Researcher: The target is a bacterial Roadblock/LC7 domain-containing protein, with this sequence: MIFQTVLDEIVQRAEGVLGVVIMGMDGIAIGEHIVDPSCSIQTVGIEYATAIKSIQNAAGSLSAGDVHEVIINTTSNVILLRLITPEYFVALAMTPDGNHGKARYLLRMAMPQLVEEFR

The starting design is a 67-residue minibinder: LEALIRFAKSIVEKSGLSPEDKAEALRIILEIVEDLVEKGIGSEEEVAEVSNDVLYSIYLRRKRAAQ

The two are predicted to dock like this:
Amino acid sequence: MIFQTVLDEIVQRAEGVLGVVIMGMDGIAIGEHIVDPSCSIQTVGIEYATAIKSIQNAAGSLSAGDVHEVIINTTSNVILLRLITPEYFVALAMTPDGNHGKARYLLRMAMPQLVEEFR
Amino acid sequence: LEALIRFAKSIVEKSGLSPEDKAEALRIILEIVEDLVEKGIGSEEEVAEVSNDVLYSIYLRRKRAAQ
């Protein structure tokens, strides 16, 4: 399971991850790794899929090209969203205890493997 | 590798972070630098980008703790 292996490595190397999911814009998860049982990473992905679609529409209207990532810094956590294709993304939720710069790097390095699976 | 490590260290030293936070930042950044070199994509531009992301994350954590 290439999706699961990639997610497992990210969680192993990044401190403070609450959960991570690979999800389509239809809200269907195709891989996940939950670290904190109270983290509903699938719910997080479903809610932010709507936001990503709105951002993609805005980018299209502005002729800005493809959306690559969205980073949401809230009082409680940081959400990293990275597009694999226009139809699929990775959502990663983490506490401020970890370094989201490192997590952002790890997600970026994972993209070649993930992109290859959707070709 | 040595040149990129020295470059990363200079970036961390120029930050306004405490010695403890600089040590944390450097530990993370050096892991990434080794990874970049192993993958054959290490450059000063890439090292600067990831270093600044790591440092910024620590800065934000500090700002949250101060409130």
């Amino acid at each position: 399971m290439i999706f699961q292996t990639v997610l497992d490595e990210i969680v192993q190397r990044a401190e403070g991850v609450l959960g991570v999911v690979i999800m389509g814009m239809d809200g269907i998860a195709i891989g996940e790794h939950i670290v904190d049982p109270s983290c509903s990473i699938q719910t997080v992905g479903i809610e932010y899929a709507t936001a990503i679609k709105s951002i993609q529409n805005a980018a299209g209207s502005l002729s800005a090209g493809d959306v690559h990532e969205v980073i949401i810094n809230t009082t409680s956590n940081v959400i990293l969203l990275r597009l694999i294709t226009p139809e699929y993304f990775v959502a990663l939720a983490m506490t401020p205890d970890g370094n989201h710069g490192k997590a952002r790097y790890l997600l970026r390095m994972a993209m070649p493997q993930l992109v290859e699976e959707f070709r | 590798l040595e040149a990129l490590i020295r470059f990363a260290k200079s970036i961390v030293e120029k930050s306004g972070l405490s010695p403890e936070d600089k040590a944390e930042a450097l530990r993370i950044i050096l892991e990434i630098v080794e990874d970049l070199v192993e993958k054959g994509i290490g450059s000063e531009e890439e090292v600067a980008e990831v270093s600044n992301d790591v440092l910024y994350s620590i800065y934000l954590r500090r700002k949250r703790a101060a409130q």

Where does it sit?

Modeller: Its second and third helices lie against the target helix carrying His100, Gly101, Lys102, Arg104, Tyr105, Arg108 and Met109. The site also includes the target's Arg13 and the loop from Pro96 to Asn99. The structures and binding effects, however plausible, are computed rather than measured.

Researcher: What happens with I28V and V54I? Binder Ile28 touches target Asn99 and Lys102, while Val54 rests against Asn99 and hydrogen-bonds to it through the backbone.

Modeller: Predicted binding is much weaker. Val28 keeps only Lys102, and Ile54 touches Asn99, Gly101 and Lys102 but loses the hydrogen bond. Contacts shift elsewhere too, suggesting a snug fit that small changes in shape disturb.

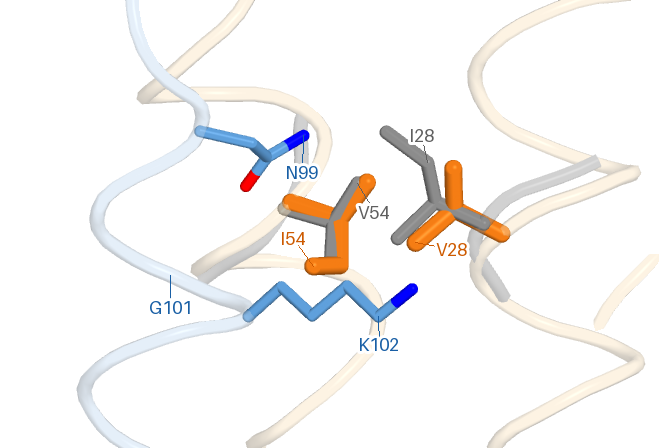
I28V and V54I near target Asn99, Gly101 and Lys102, with old side chains gray, new ones orange and target residues blue. These views use one predicted model apiece and draw its polar contacts as dashes; only those that persist from model to model count as bonds in the text.

Researcher: And E46Q? Binder Glu46 forms a salt bridge with target Arg108.

Modeller: Computed binding goes down. Gln46 still hydrogen-bonds to Arg108, but a neutral amide probably cannot replace the attraction between opposite charges.

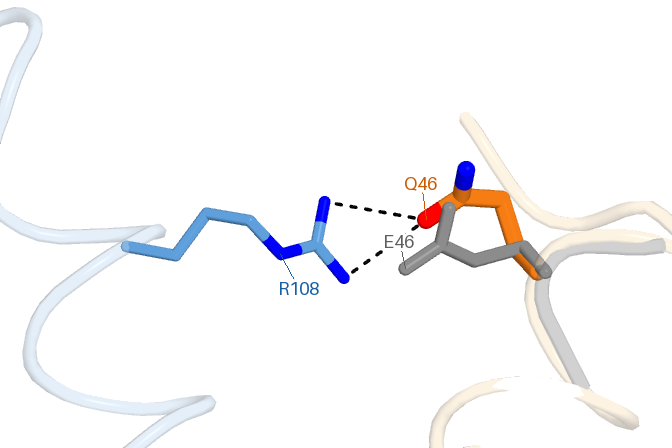
E46Q beside target Arg108.

Researcher: How about I32V with R61H? Binder Ile32 lies against target Lys102 and Tyr105, and Arg61 hydrogen-bonds to the backbone of target Asp97.

Modeller: This mutant is expected to be a weaker binder. Val32 touches only Tyr105, and His61 meets Asp97 without the hydrogen bond. Both side chains are shorter, so lost reach at either position could explain it.

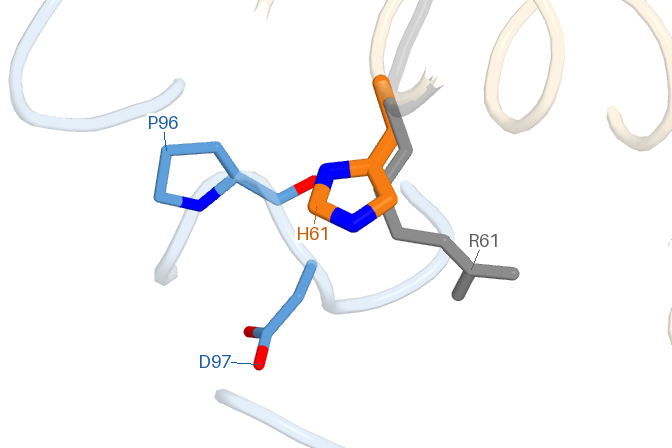
R61H near target Pro96 and Asp97.

Researcher: What does L1M do? Leu1, at the binder's N terminus, has no lasting contact with the target.

Modeller: Predicted binding is stronger, and the mutant replaces the starting design as the parent sequence. Met1 has no lasting contact either, so the interface does not explain the gain.

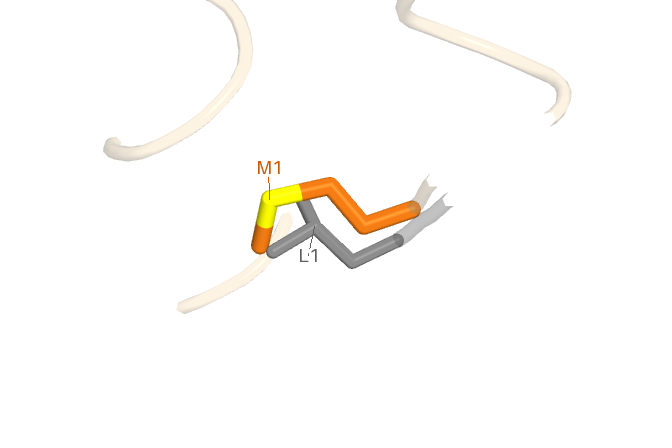
L1M, with no target residue close enough to draw.

Researcher: What about D53R? Asp53, in the binder's third helix, touches target Gly101 and Arg104 and forms a salt bridge with the latter.

Modeller: Computed binding falls sharply, and the binder cannot be placed reliably. The likely cause is that a long, positive side chain now faces Arg104, turning attraction into repulsion.

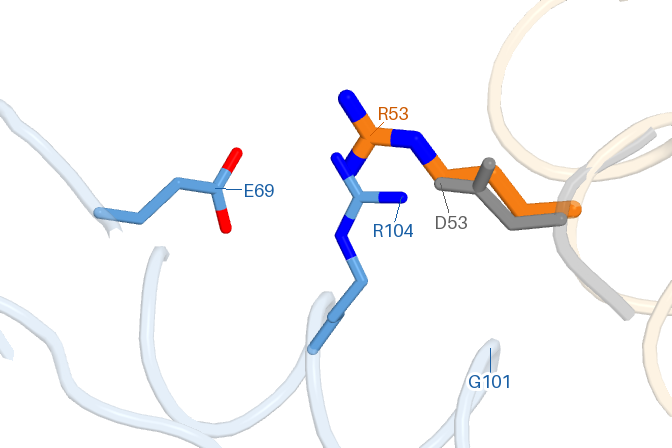
D53R with target Glu69, Gly101 and Arg104.

Researcher: Take V50L with R61V. Binder Val50 sits against target Tyr105, while Arg61 touches target Pro96 and Asp97 and bonds to the Asp97 backbone.

Modeller: The result is expected to be a far weaker binder, with no dependable arrangement on the target. Leucine may crowd Tyr105, and valine's side chain cannot hydrogen-bond to the loop, but the two effects cannot be separated.

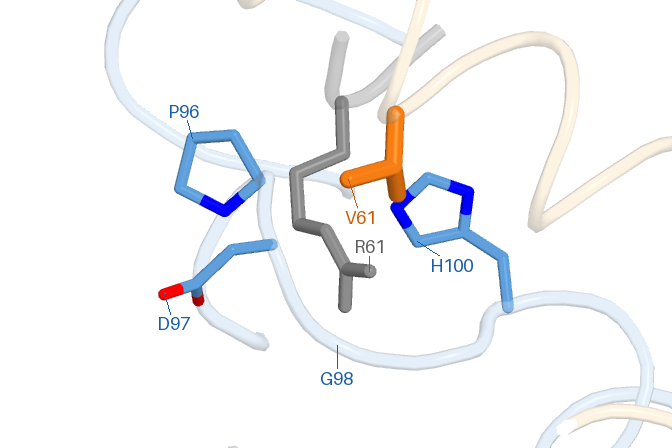
R61V near target Pro96, Asp97, Gly98 and His100.

Researcher: And D53E with R61E, changing the binder's partners for target Arg104 and Asp97?

Modeller: Predicted binding is far weaker. Glu53 keeps the Arg104 salt bridge but leaves Gly101, and Glu61 puts a negative charge beside Asp97. Binder Val54 also stops nestling against target Asn99, and Arg64 loses its bond to the backbone of target Thr74. Repulsion and glutamate's extra length at position 53 could both contribute.

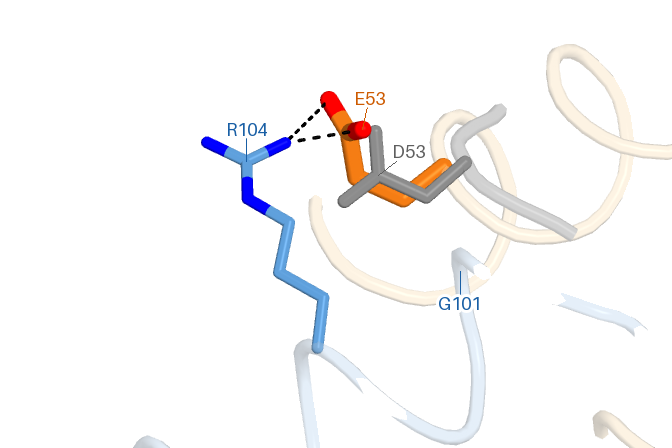
D53E beside target Gly101 and Arg104.

Researcher: How do Y56M and R61Q fare? Binder Tyr56 grazes target His100, and Arg61 has those same contacts with Pro96 and Asp97.

Modeller: Computed binding goes down. Met56 makes no regular contact, although Gln61 hydrogen-bonds to the backbone of target Pro96, Asp97 and Gly98. The added bonds apparently do not make up for losing the positive charge, the aromatic ring, or both.

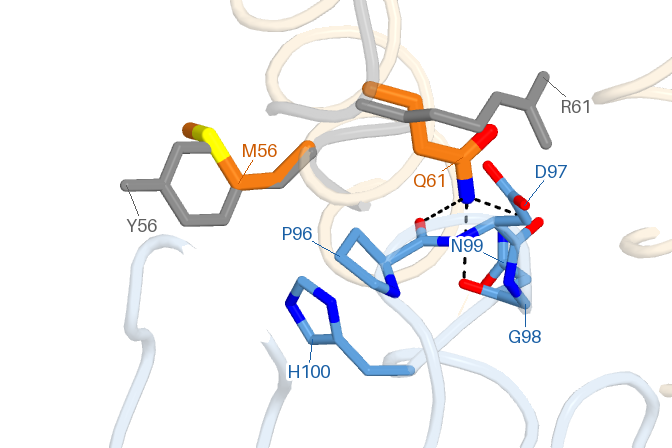
R61Q and Y56M along target Pro96 to His100.

Researcher: What of D35Y with I58F? Binder Asp35 forms a salt bridge with target Arg13 and touches and hydrogen-bonds to Tyr105. Binder Ile58 just brushes target Asn99.

Modeller: Predicted binding is much weaker, and the binder's position becomes uncertain. Tyrosine gives up the charge that paired with Arg13, and either new ring may be too bulky for its surroundings.

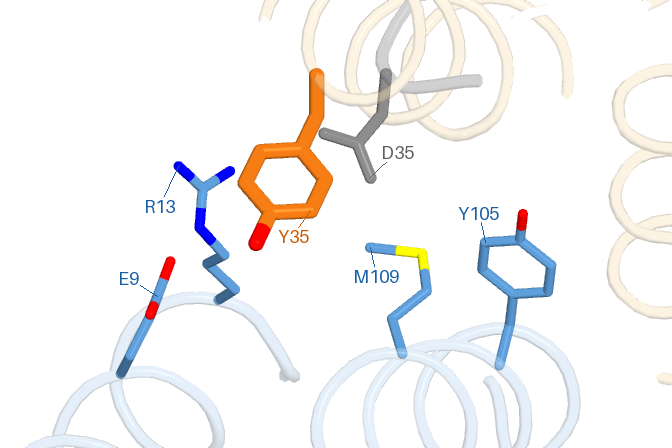
D35Y among target Glu9, Arg13, Tyr105 and Met109.

Researcher: And E49M with S57A? Binder Glu49 has no consistent contact. Ser57 touches target Asn99 and His100, hydrogen-bonding to the histidine's backbone and side chain.

Modeller: Computed binding goes up, so both mutations join L1M in the parent sequence. Met49 skims target Arg108, and Ala57 still fits against Asn99 and His100 without the hydrogen bonds. Alanine favors helices and is easier to bury than serine, which might help, though Met49 could also be responsible.

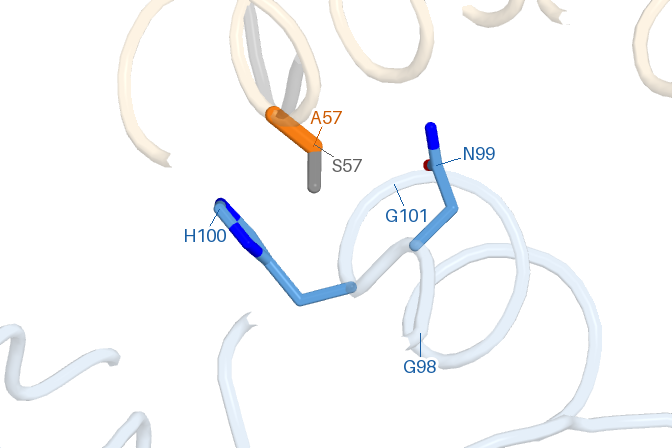
S57A near target Gly98, Asn99, His100 and Gly101.

Researcher: What about I41L and Y59K? Ile41, in a binder loop, touches target Met109, while Tyr59 in the third helix has no steady partner on the target.

Modeller: This mutant is expected to be a stronger binder and becomes the parent sequence. Leu41 keeps the Met109 contact, Lys59 stays off the target, and binder Tyr56 now settles against target His100. A better fit is plausible, but neither mutation can take the credit alone.

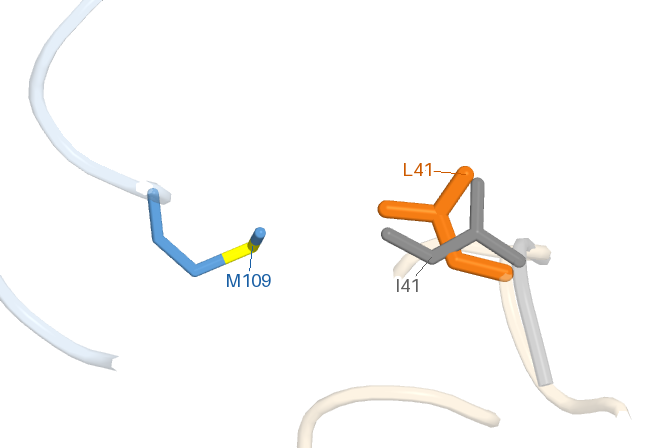
I41L beside target Met109.

Researcher: Consider V50D with V54N. These binder valines rest against target Tyr105 and Asn99, respectively.

Modeller: Computed binding drops steeply, leaving no trustworthy picture of the complex. Burying a charge and an amide in place of small hydrophobic groups probably costs interactions with water that the target does not repay.

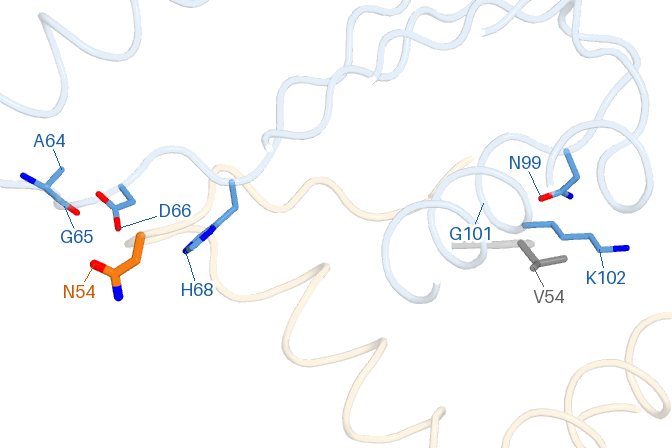
V54N laid onto the parent sequence's pose, near target residues including Asn99, Gly101 and Lys102.

Researcher: How about K39R with D53L? Binder Lys39 touches target Met109 and lies near the similarly charged Arg13. Asp53 still meets Gly101 and pairs with Arg104.

Modeller: A much weaker binder is expected, and its placement is unclear. Leucine cannot form the salt bridge, a likely cost given D53R, though Arg39 retains a positive charge that may also sit badly near Arg13.

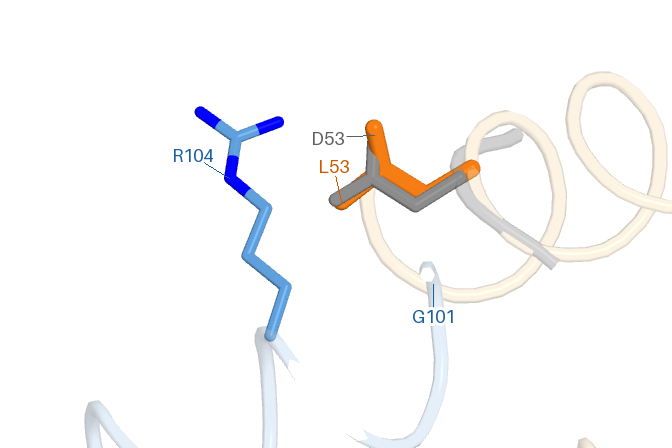
D53L laid onto the parent sequence's pose, beside target Gly101 and Arg104.

Researcher: And L60M? Binder Leu60 makes only glancing contact with target Asn73 and His100.

Modeller: Predicted binding is essentially unchanged, and the parent sequence stays. Met60 brushes only Asn73, so this looks like a peripheral position that accepts either hydrophobic side chain.

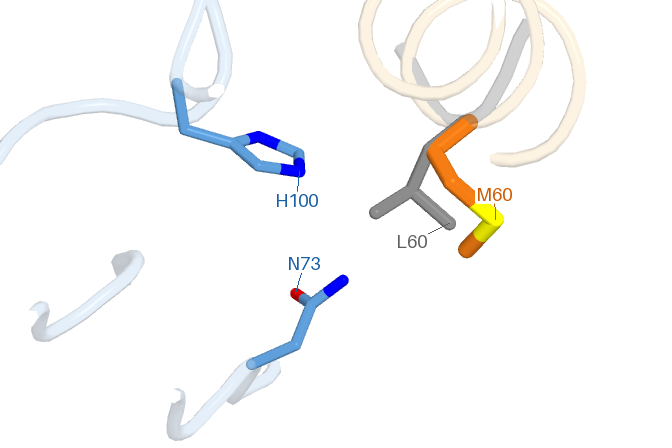
L60M near target Asn73 and His100.

Researcher: What happens with L36E and K39E? In the binder's second helix, Leu36 lies against target Tyr105 and Lys39 against Met109.

Modeller: Computed binding goes down a long way. Glu36 still touches Tyr105, but Glu39 loses hold of the target. Binder Leu41 also parts from Met109, Asp53 leaves Gly101, and Asp35 fits less closely against Tyr105. Although the site is rich in positive charge, this patch seems to prefer nonpolar surfaces, such as leucine or the stem of lysine.

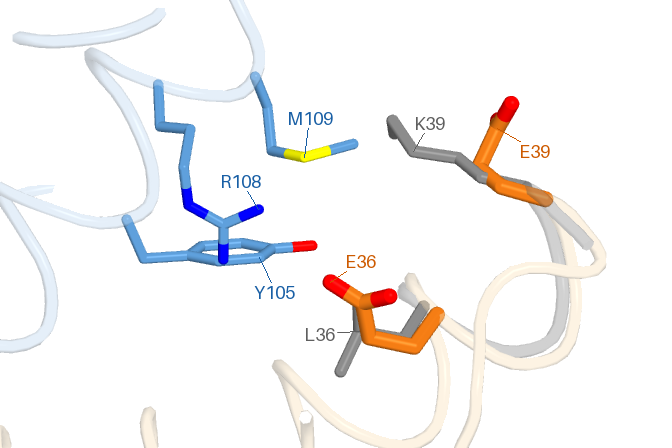
L36E and K39E near target Tyr105, Arg108 and Met109.

Researcher: And D53E with V54A? Binder Asp53 contacts target Gly101 and Arg104, and Val54 contacts Asn99.

Modeller: Predicted binding is much weaker, with no well-defined complex. The charge is preserved, so shape is the likelier problem: glutamate may be too long, alanine too small, or both.

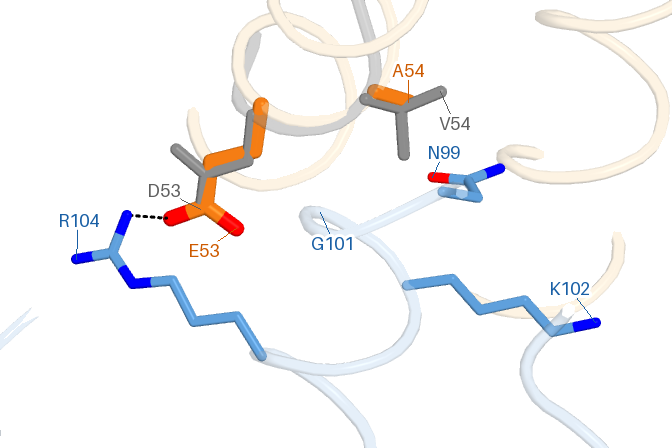
D53E and V54A with target Asn99, Gly101, Lys102 and Arg104.

Researcher: Which design comes out best overall?

Modeller: The one carrying L1M, I41L, E49M, S57A and Y59K. Its predicted binding is far stronger than the starting design's, and its interface is modelled with confidence. Its sequence is: MEALIRFAKSIVEKSGLSPEDKAEALRIILEIVEDLVEKGLGSEEEVAMVSNDVLYAIKLRRKRAAQ

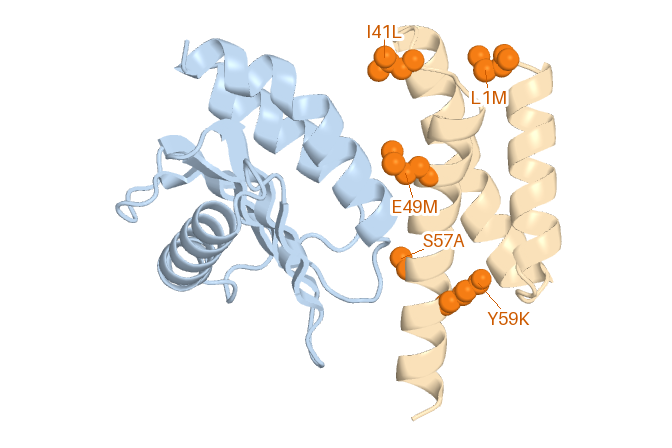
The final complex, with the target pale blue, the binder pale orange and the side chains changed from the start as orange spheres.

Researcher: So what does this target want from a binder?

Modeller: The predictions favor acidic residues facing its positive charges: binder Glu31 at target Arg13 and Lys102, Asp35 at Arg13, Glu46 at Arg108, and Asp53 at Arg104. Single mutations support the last two most directly.

Between these, they favor closely fitted hydrophobic side chains: binder Ile28 and Val54 at target Asn99, Ile32, Leu36 and Val50 around Tyr105, and Leu41 at Met109. Binder Tyr56 and the small Ala57 suit target His100, while Arg61 and Arg64 reach backbone groups in the target's loops.

They disfavor neutralizing or reversing the salt bridges, putting acids in place of the residues that cover Tyr105 and Met109, resizing the central side chains, and replacing binder Arg61. Most of those warnings come from paired mutations, so the share owed to each position remains uncertain.